# Mutating a minibinder against an Acinetobacter baumannii cytoskeletal protein

The target is a polymer-forming cytoskeletal protein from Acinetobacter baumannii.

Target sequence: MIQRFLKLFNRKPSEIKINGKSYHGSNVVIQDDGIFIDGGCVQGLSPKIEVVINGDCDSVDTTSGNVRIEGNVGDISTVSGNVTCGDVTGDIETVTGDVRARVIKGDIETLSGDVTTR

Starting binder sequence: MRRRLSEELIEKIKPFFNAIVRIIRENEEEDEDDIEDDLYDRFYDFMESISDDLDPDERRFIGRVVGRMFMRWVRRMLRMRRRRN

A model of the two together, with the target as the first chain:
């Protein structure tokens, strides 16, 4: 019972590659002094951060550092990192980062970043 | 038509959001309501600190966008903190 129940709630966390190193999770936070996956710090400072998510994820929050999501994403917020993804099922907020998505179902708030569909 | 934000303003916004994450992480034993109150106070102080650089339309618009981001960051990061316990 517990194993079957955990299987239902433990939806396929996606592979997350950060500068070539592989992790798994559903929520990514990128800031100047660390990268966090599901609340745990997985990597410290890096001069250039490239994050690739092979699958879906729930949220991406970045102050800098670019993120590519092969699947769909819930919420996106970025200060200056660029985000590319499939469908956005939630909302997008950006200060200067650009977001390129397929379909955006939620609200879009941007100061000067471009939000475009493909 | 959107204005380009000055690099000075962007360089103020980044540390503010980085501090949100740091404060939540470094105060794991504090009550969430107390952390949230402190973060709201910091948000208002931040907006006041940049107000001289903004005309009234910029202040209103930047306040709305940054404020919405702030509330979402706080909510998501407090939620992730709860899941770790």
């Amino acid at each position: 019972m517990i194993q079957r129940f955990l299987k239902l709630f433990n939806r396929k966390p996606s592979e997350i590659k950060i500068n070539g190193k592989s992790y798994h999770g559903s929520n990514v936070v990128i800031q100047d002094d660390g990268i966090f996956i599901d609340g745990g710090c997985v990597q410290g400072l890096s001069p250039k951060i490239e994050v690739v998510i092979n699958g879906d994820c729930d949220s991406v929050d970045t102050t800098s550092g670019n993120v590519r999501i092969e699947g769909n994403v819930g919420d996106i917020s970025t200060v200056s990192g660029n985000v590319t993804c499939g469908d956005v099922t939630g909302d997008i907020e950006t200060v200067t980062g650009d977001v390129r998505a397929r379909v955006i179902k939620g609200d879009i708030e941007t100061l000067s970043g471009d939000v475009t569909t493909r | 038509m959107r204005r380009r934000l000055s690099e000075e303003l962007i360089e103020k916004i980044k540390p503010f959001f980085n501090a949100i994450v740091r404060i939540i992480r470094e105060n794991e034993e504090e009550d969430e309501d107390d952390i949230e109150d402190d973060l709201y106070d910091r948000f208002y102080d931040f907006m006041e600190s940049i107000s001289d650089d903004l005309d009234p339309d910029e202040r209103r618009f930047i306040g709305r966008v940054v404020g919405r981001m702030f509330m979402r960051w706080v909510r998501r990061m407090l939620r992730m903190r709860r899941r770790r316990n």

All structures and binding changes described here are computational predictions, not experimental observations.

## 1. R25K and M80K

This mutant scores far below the starting binder, its parent, in predicted binding. In helix 1, lysine 25 rests against target F36 as the arginine did. In helix 3, M80 lay against target D38 and G39, whereas K80 retains only D38. Elsewhere, binder W73 loses its hydrogen bond to target S77, and binder N18 and R84 lose some packing. A charged tip may suit the methionine's site poorly, but the effects of the two mutations cannot be separated.

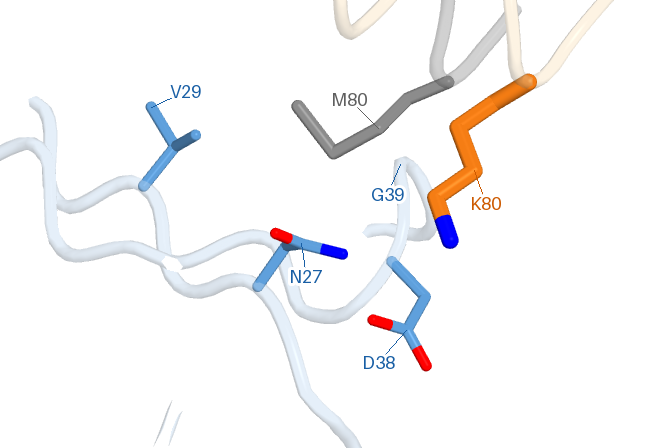
M80K beside target N27, V29, D38 and G39, with the old side chain gray, the new one orange and target residues blue. Only one of the repeated predictions is pictured each time, with dashes for its possible hydrogen bonds; the text follows the consensus of the predictions, so the two can differ.

## 2. R76Q and R84Y

Predicted binding is reduced with these helix 3 mutations. R76 formed salt bridges with target D61 and D75 and a hydrogen bond to S77; the shorter, neutral glutamine only grazes that area. Y84 lies against target D38 and G39 but lacks the arginine's hydrogen bond to the G39 backbone. Binder F17 also loses contact with target V79. The missing salt bridges are a plausible cause, though either mutation could contribute.

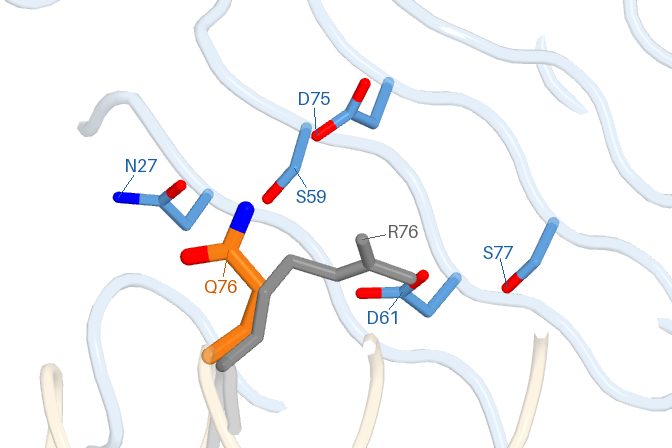
R76Q with target N27, S59, D61, D75 and S77.

## 3. V66A and R76N

Here predicted binding is greatly reduced. V66, in helix 3, only brushed target L111, and alanine makes no lasting contact. Asparagine at 76 hardly reaches target D61 and D75, so the salt bridges disappear again. Binder W73 also loses packing against target T62 and T63, as does binder N18 against target D32. The larger drop could reflect the very short asparagine, the loss of valine's bulk, or both.

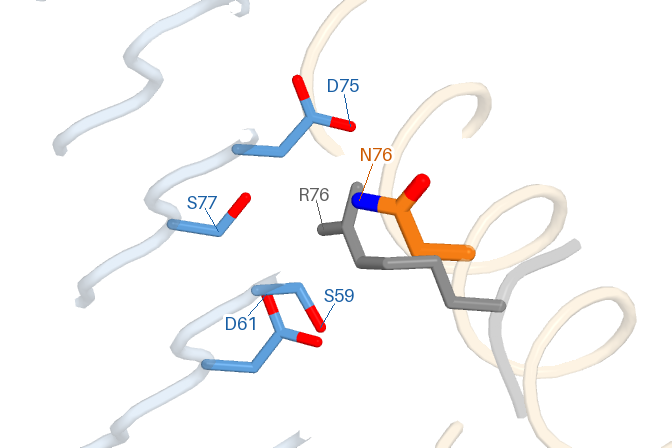
R76N with target S59, D61, D75 and S77.

## 4. R76V

On its own, R76V reduces predicted binding. Valine makes only a glancing contact with target D61 and cannot replace the salt bridges or the hydrogen bond to target S77. New contacts from binder K14 to target S80 and binder R72 to target D75 do not compensate. This mutant isolates position 76, and all three replacements fit the inference that a long, positive side chain is needed to reach the target's aspartates. The starting binder remains the parent.

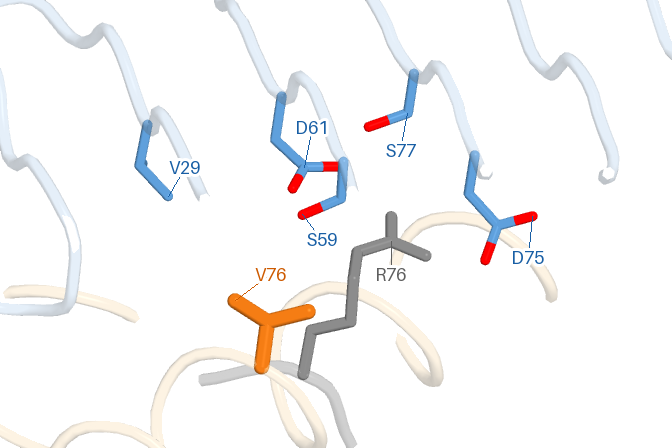
R76V with target V29, S59, D61, D75 and S77.

## 5. I13F and F17L

With these helix 1 mutations, predicted binding falls far below the parent's. I13 sat against target V79 and V95, and F17 against V79, forming a small hydrophobic cluster. The mutant cannot be placed reliably on the target, so its contacts are unknown. Both new residues are still hydrophobic, which suggests that shape matters here, although one mutation alone might be responsible.

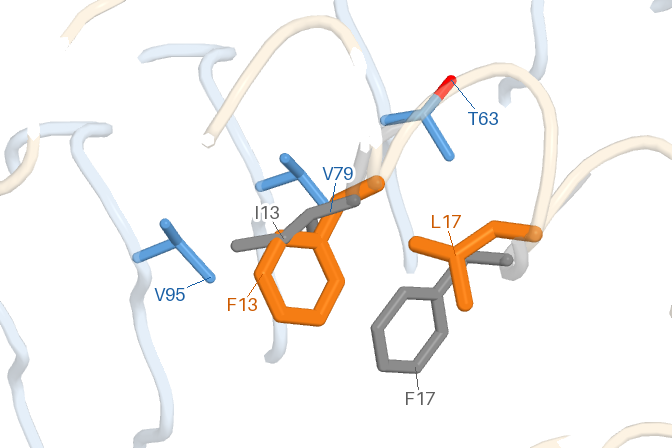
I13F and F17L, overlaid on the parent's pose, with target T63, V79 and V95.

## 6. L5F

L5F leaves predicted binding essentially unchanged. This residue lies in the binder's N-terminal loop, where leucine and phenylalanine both lean on target L111. Binder K14 gains a hydrogen bond to target S80. The site seems to accept either hydrophobic side chain without rewarding the larger one, and the parent keeps L5.

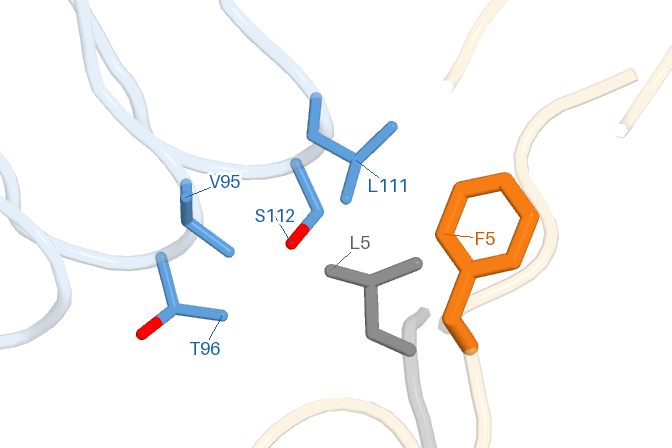
L5F with target V95, T96, L111 and S112.

## 7. R64Q

Predicted binding is about the same with R64Q, in helix 3. The salt bridge to target E109 goes, and binder R68 loses those to target D91 and E93. Meanwhile, binder N18 gains backbone hydrogen bonds at target Q31 and D32, and binder R22 pairs with D32. The gains may offset the losses, or the R64 bridge may simply be worth little. The mutation is not kept.

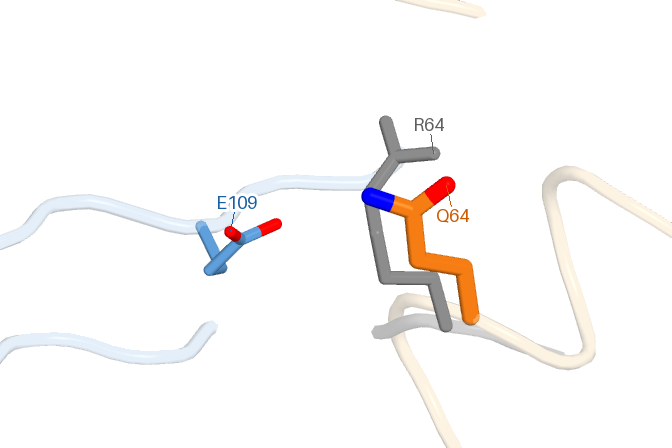
R64Q with target E109.

## 8. F61K and G63R

This helix 3 pair improves predicted binding. F61 lay against target T110 and L111, and K61 keeps only L111. Position 63 has no persistent target contact as either glycine or arginine. Binder K14 gains a hydrogen bond to target S80, while binder R22 loses its salt bridge to target D33 and binder W73 its packing against target T63.

These contacts do not explain the gain. Replacing glycine may stabilize the helix, and added positive charge may suit the acidic target surface, but neither mutation can be credited alone. Both are carried forward in the new parent.

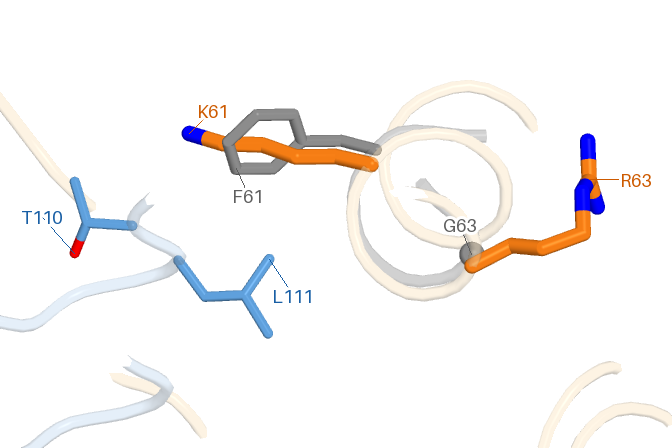
F61K and G63R with target T110 and L111.

## 9. K14R

The K14R mutant scores level with the new parent in predicted binding. From helix 1, lysine touched target V79 and hydrogen-bonded to S80; arginine lies against target T63 instead. The charge is preserved, and one set of contacts appears to serve as well as the other. The parent retains K14.

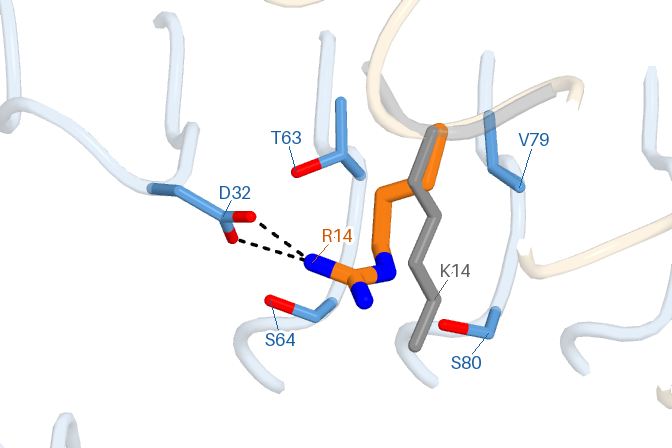
K14R with target D32, T63, S64, V79 and S80.

## 10. R72Y

Predicted binding is effectively unchanged by R72Y. In helix 3, R72 formed salt bridges with target D75, D91 and E93. Tyrosine gives these up but hydrogen-bonds to D91 and rests against E93. A large neutral residue with a hydrogen-bond donor can apparently stand in for arginine here. With no gain, R72 stays.

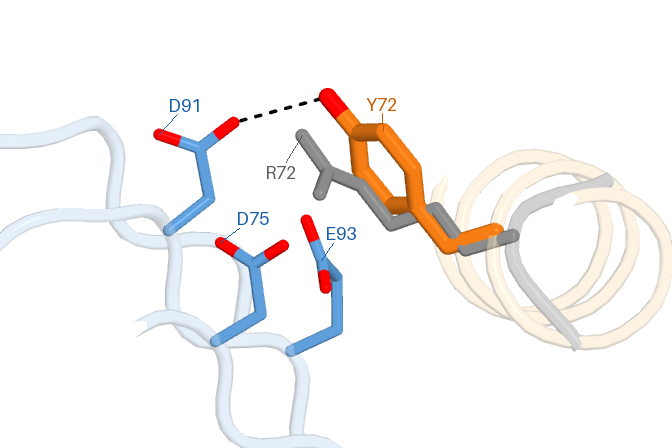
R72Y with target D75, D91 and E93.

## 11. V65E and M69T

A large reduction in predicted binding follows these helix 3 mutations. V65 nestled against target E109 and L111, and M69 against target E93 and V95. No dependable bound arrangement emerges for the mutant. Glutamate would put negative charge near E109 and a hydrophobic leucine, while threonine lacks methionine's reach and is less favorable in a helix. Either could explain the result.

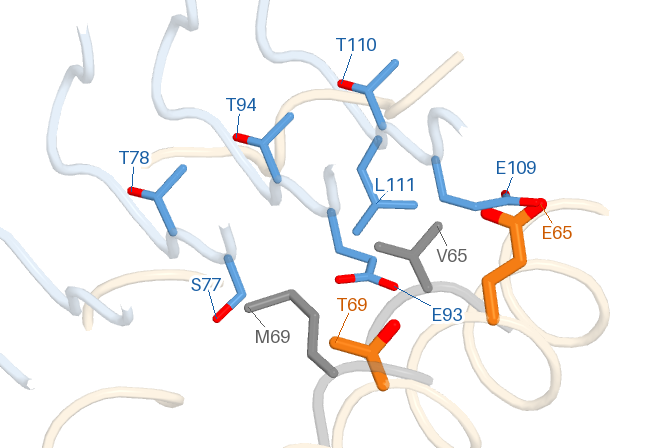
V65E and M69T, overlaid on the parent's pose, with target S77, T78, E93, T94, E109, T110 and L111.

## 12. R68S

R68S has no appreciable effect on predicted binding. This helix 3 arginine formed salt bridges with target D91, E93, D107 and E109, while serine offers just a hydrogen bond to E93. The contacts alone would suggest a loss. Solvent-exposed salt bridges often yield little net energy, because charged groups also interact well with water, and that may apply here. The parent is retained.

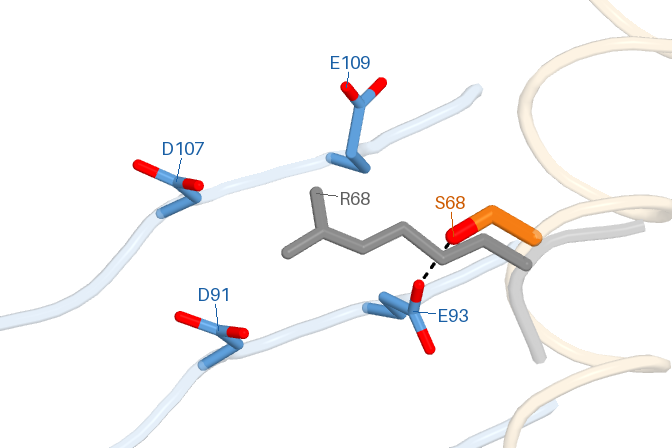
R68S with target D91, E93, D107 and E109.

## 13. R84Q

Predicted binding stays unchanged with R84Q, at the end of helix 3. Glutamine still touches target G39 but loses the hydrogen bond to its backbone, and binder W73 regains contact with target T63. That hydrogen bond appears dispensable, though the mutation earns no place in the parent.

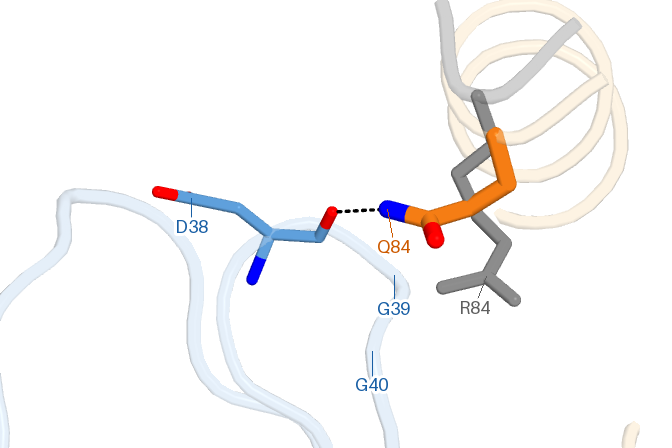
R84Q with target D38, G39 and G40.

## 14. R2K and R84F

Together, these mutations leave predicted binding about where it was. In the N-terminal loop, R2 touched target T110 and S112. Lysine keeps S112, hydrogen-bonds to the target G113 backbone and forms a salt bridge with target D114. F84 trades its backbone hydrogen bond for packing across target D38, G39 and G40. Extra contacts at the binder's ends bring no evident benefit, perhaps because chain ends are mobile. Neither mutation is kept.

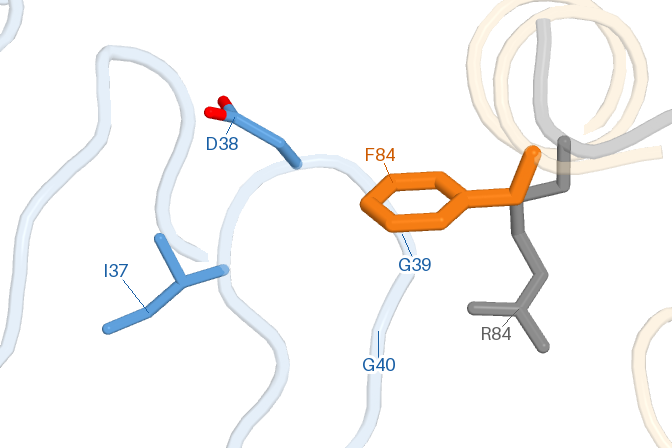
R84F with target I37, D38, G39 and G40.

## 15. R2V

R2V also scores alongside the parent in predicted binding. Valine only skims target L111 and S112, giving up the arginine's packing against T110 and S112, while binder R22 recovers its salt bridge to target D33. Position 2 seems to need neither length nor charge, and the parent stands.

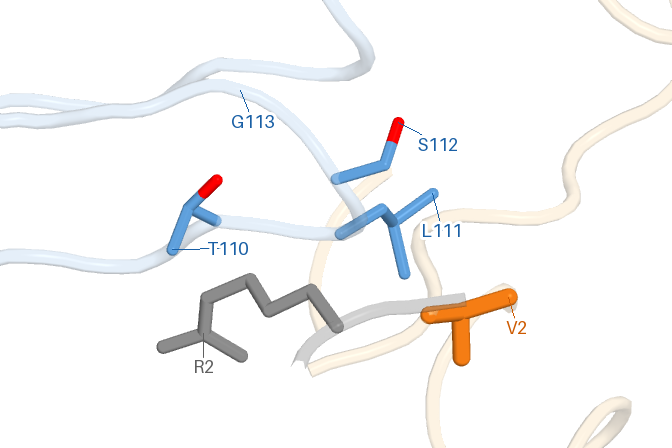
R2V with target T110, L111, S112 and G113.

## 16. V21F

Predicted binding is improved by V21F, in helix 1. Valine touched target Q31 and F36; phenylalanine keeps F36 and exchanges the polar Q31 for the hydrophobic V29. The larger ring probably covers this nonpolar patch more fully. Binder R25 also gains a salt bridge to target D33, and binder N18 and M69 gain packing against target T63 and T94, respectively. Binder K14 lets go of target V79 and S80. The mutation is carried forward.

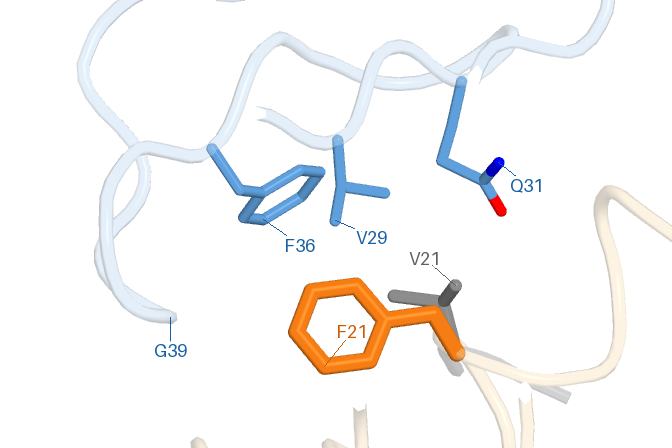
V21F with target V29, Q31, F36 and G39.

## The final design

The best design combines V21F, F61K and G63R. It scores far above the starting binder in predicted binding, and its interface is modelled with confidence.

Final binder sequence: MRRRLSEELIEKIKPFFNAIFRIIRENEEEDEDDIEDDLYDRFYDFMESISDDLDPDERRKIRRVVGRMFMRWVRRMLRMRRRRN

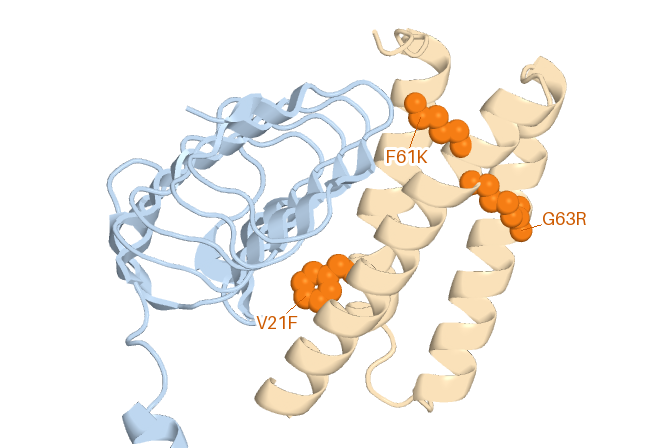
The final complex, with the target pale blue, the binder pale orange and side chains that differ from the start as orange spheres.

## What this target wants from a binder

The predictions favor well-fitted hydrophobic side chains on helices 1 and 3. The clearest case is an aromatic ring at binder position 21, against target V29 and F36. Binder I13 and F17 cover target V79 and V95, while binder V65 and M69 meet target L111 and V95. Reshaping the first pair or making the second polar is strongly disfavored, as is R25K with M80K, though none of these positions was changed alone. Binder N18 and W73 hydrogen-bond to the target but were never mutated.

Among the charged residues, the predictions most clearly favor keeping binder R76, which reaches target D61 and D75; shorter, neutral replacements are best avoided. K61 and R63 are favored as a pair, for reasons the contacts leave open. Binder positions 2, 5, 14, 64, 68, 72 and 84 each tolerate at least one substitution, even where salt bridges are lost. The modelled interface therefore seems to depend most on hydrophobic fit and a well-placed arginine at 76.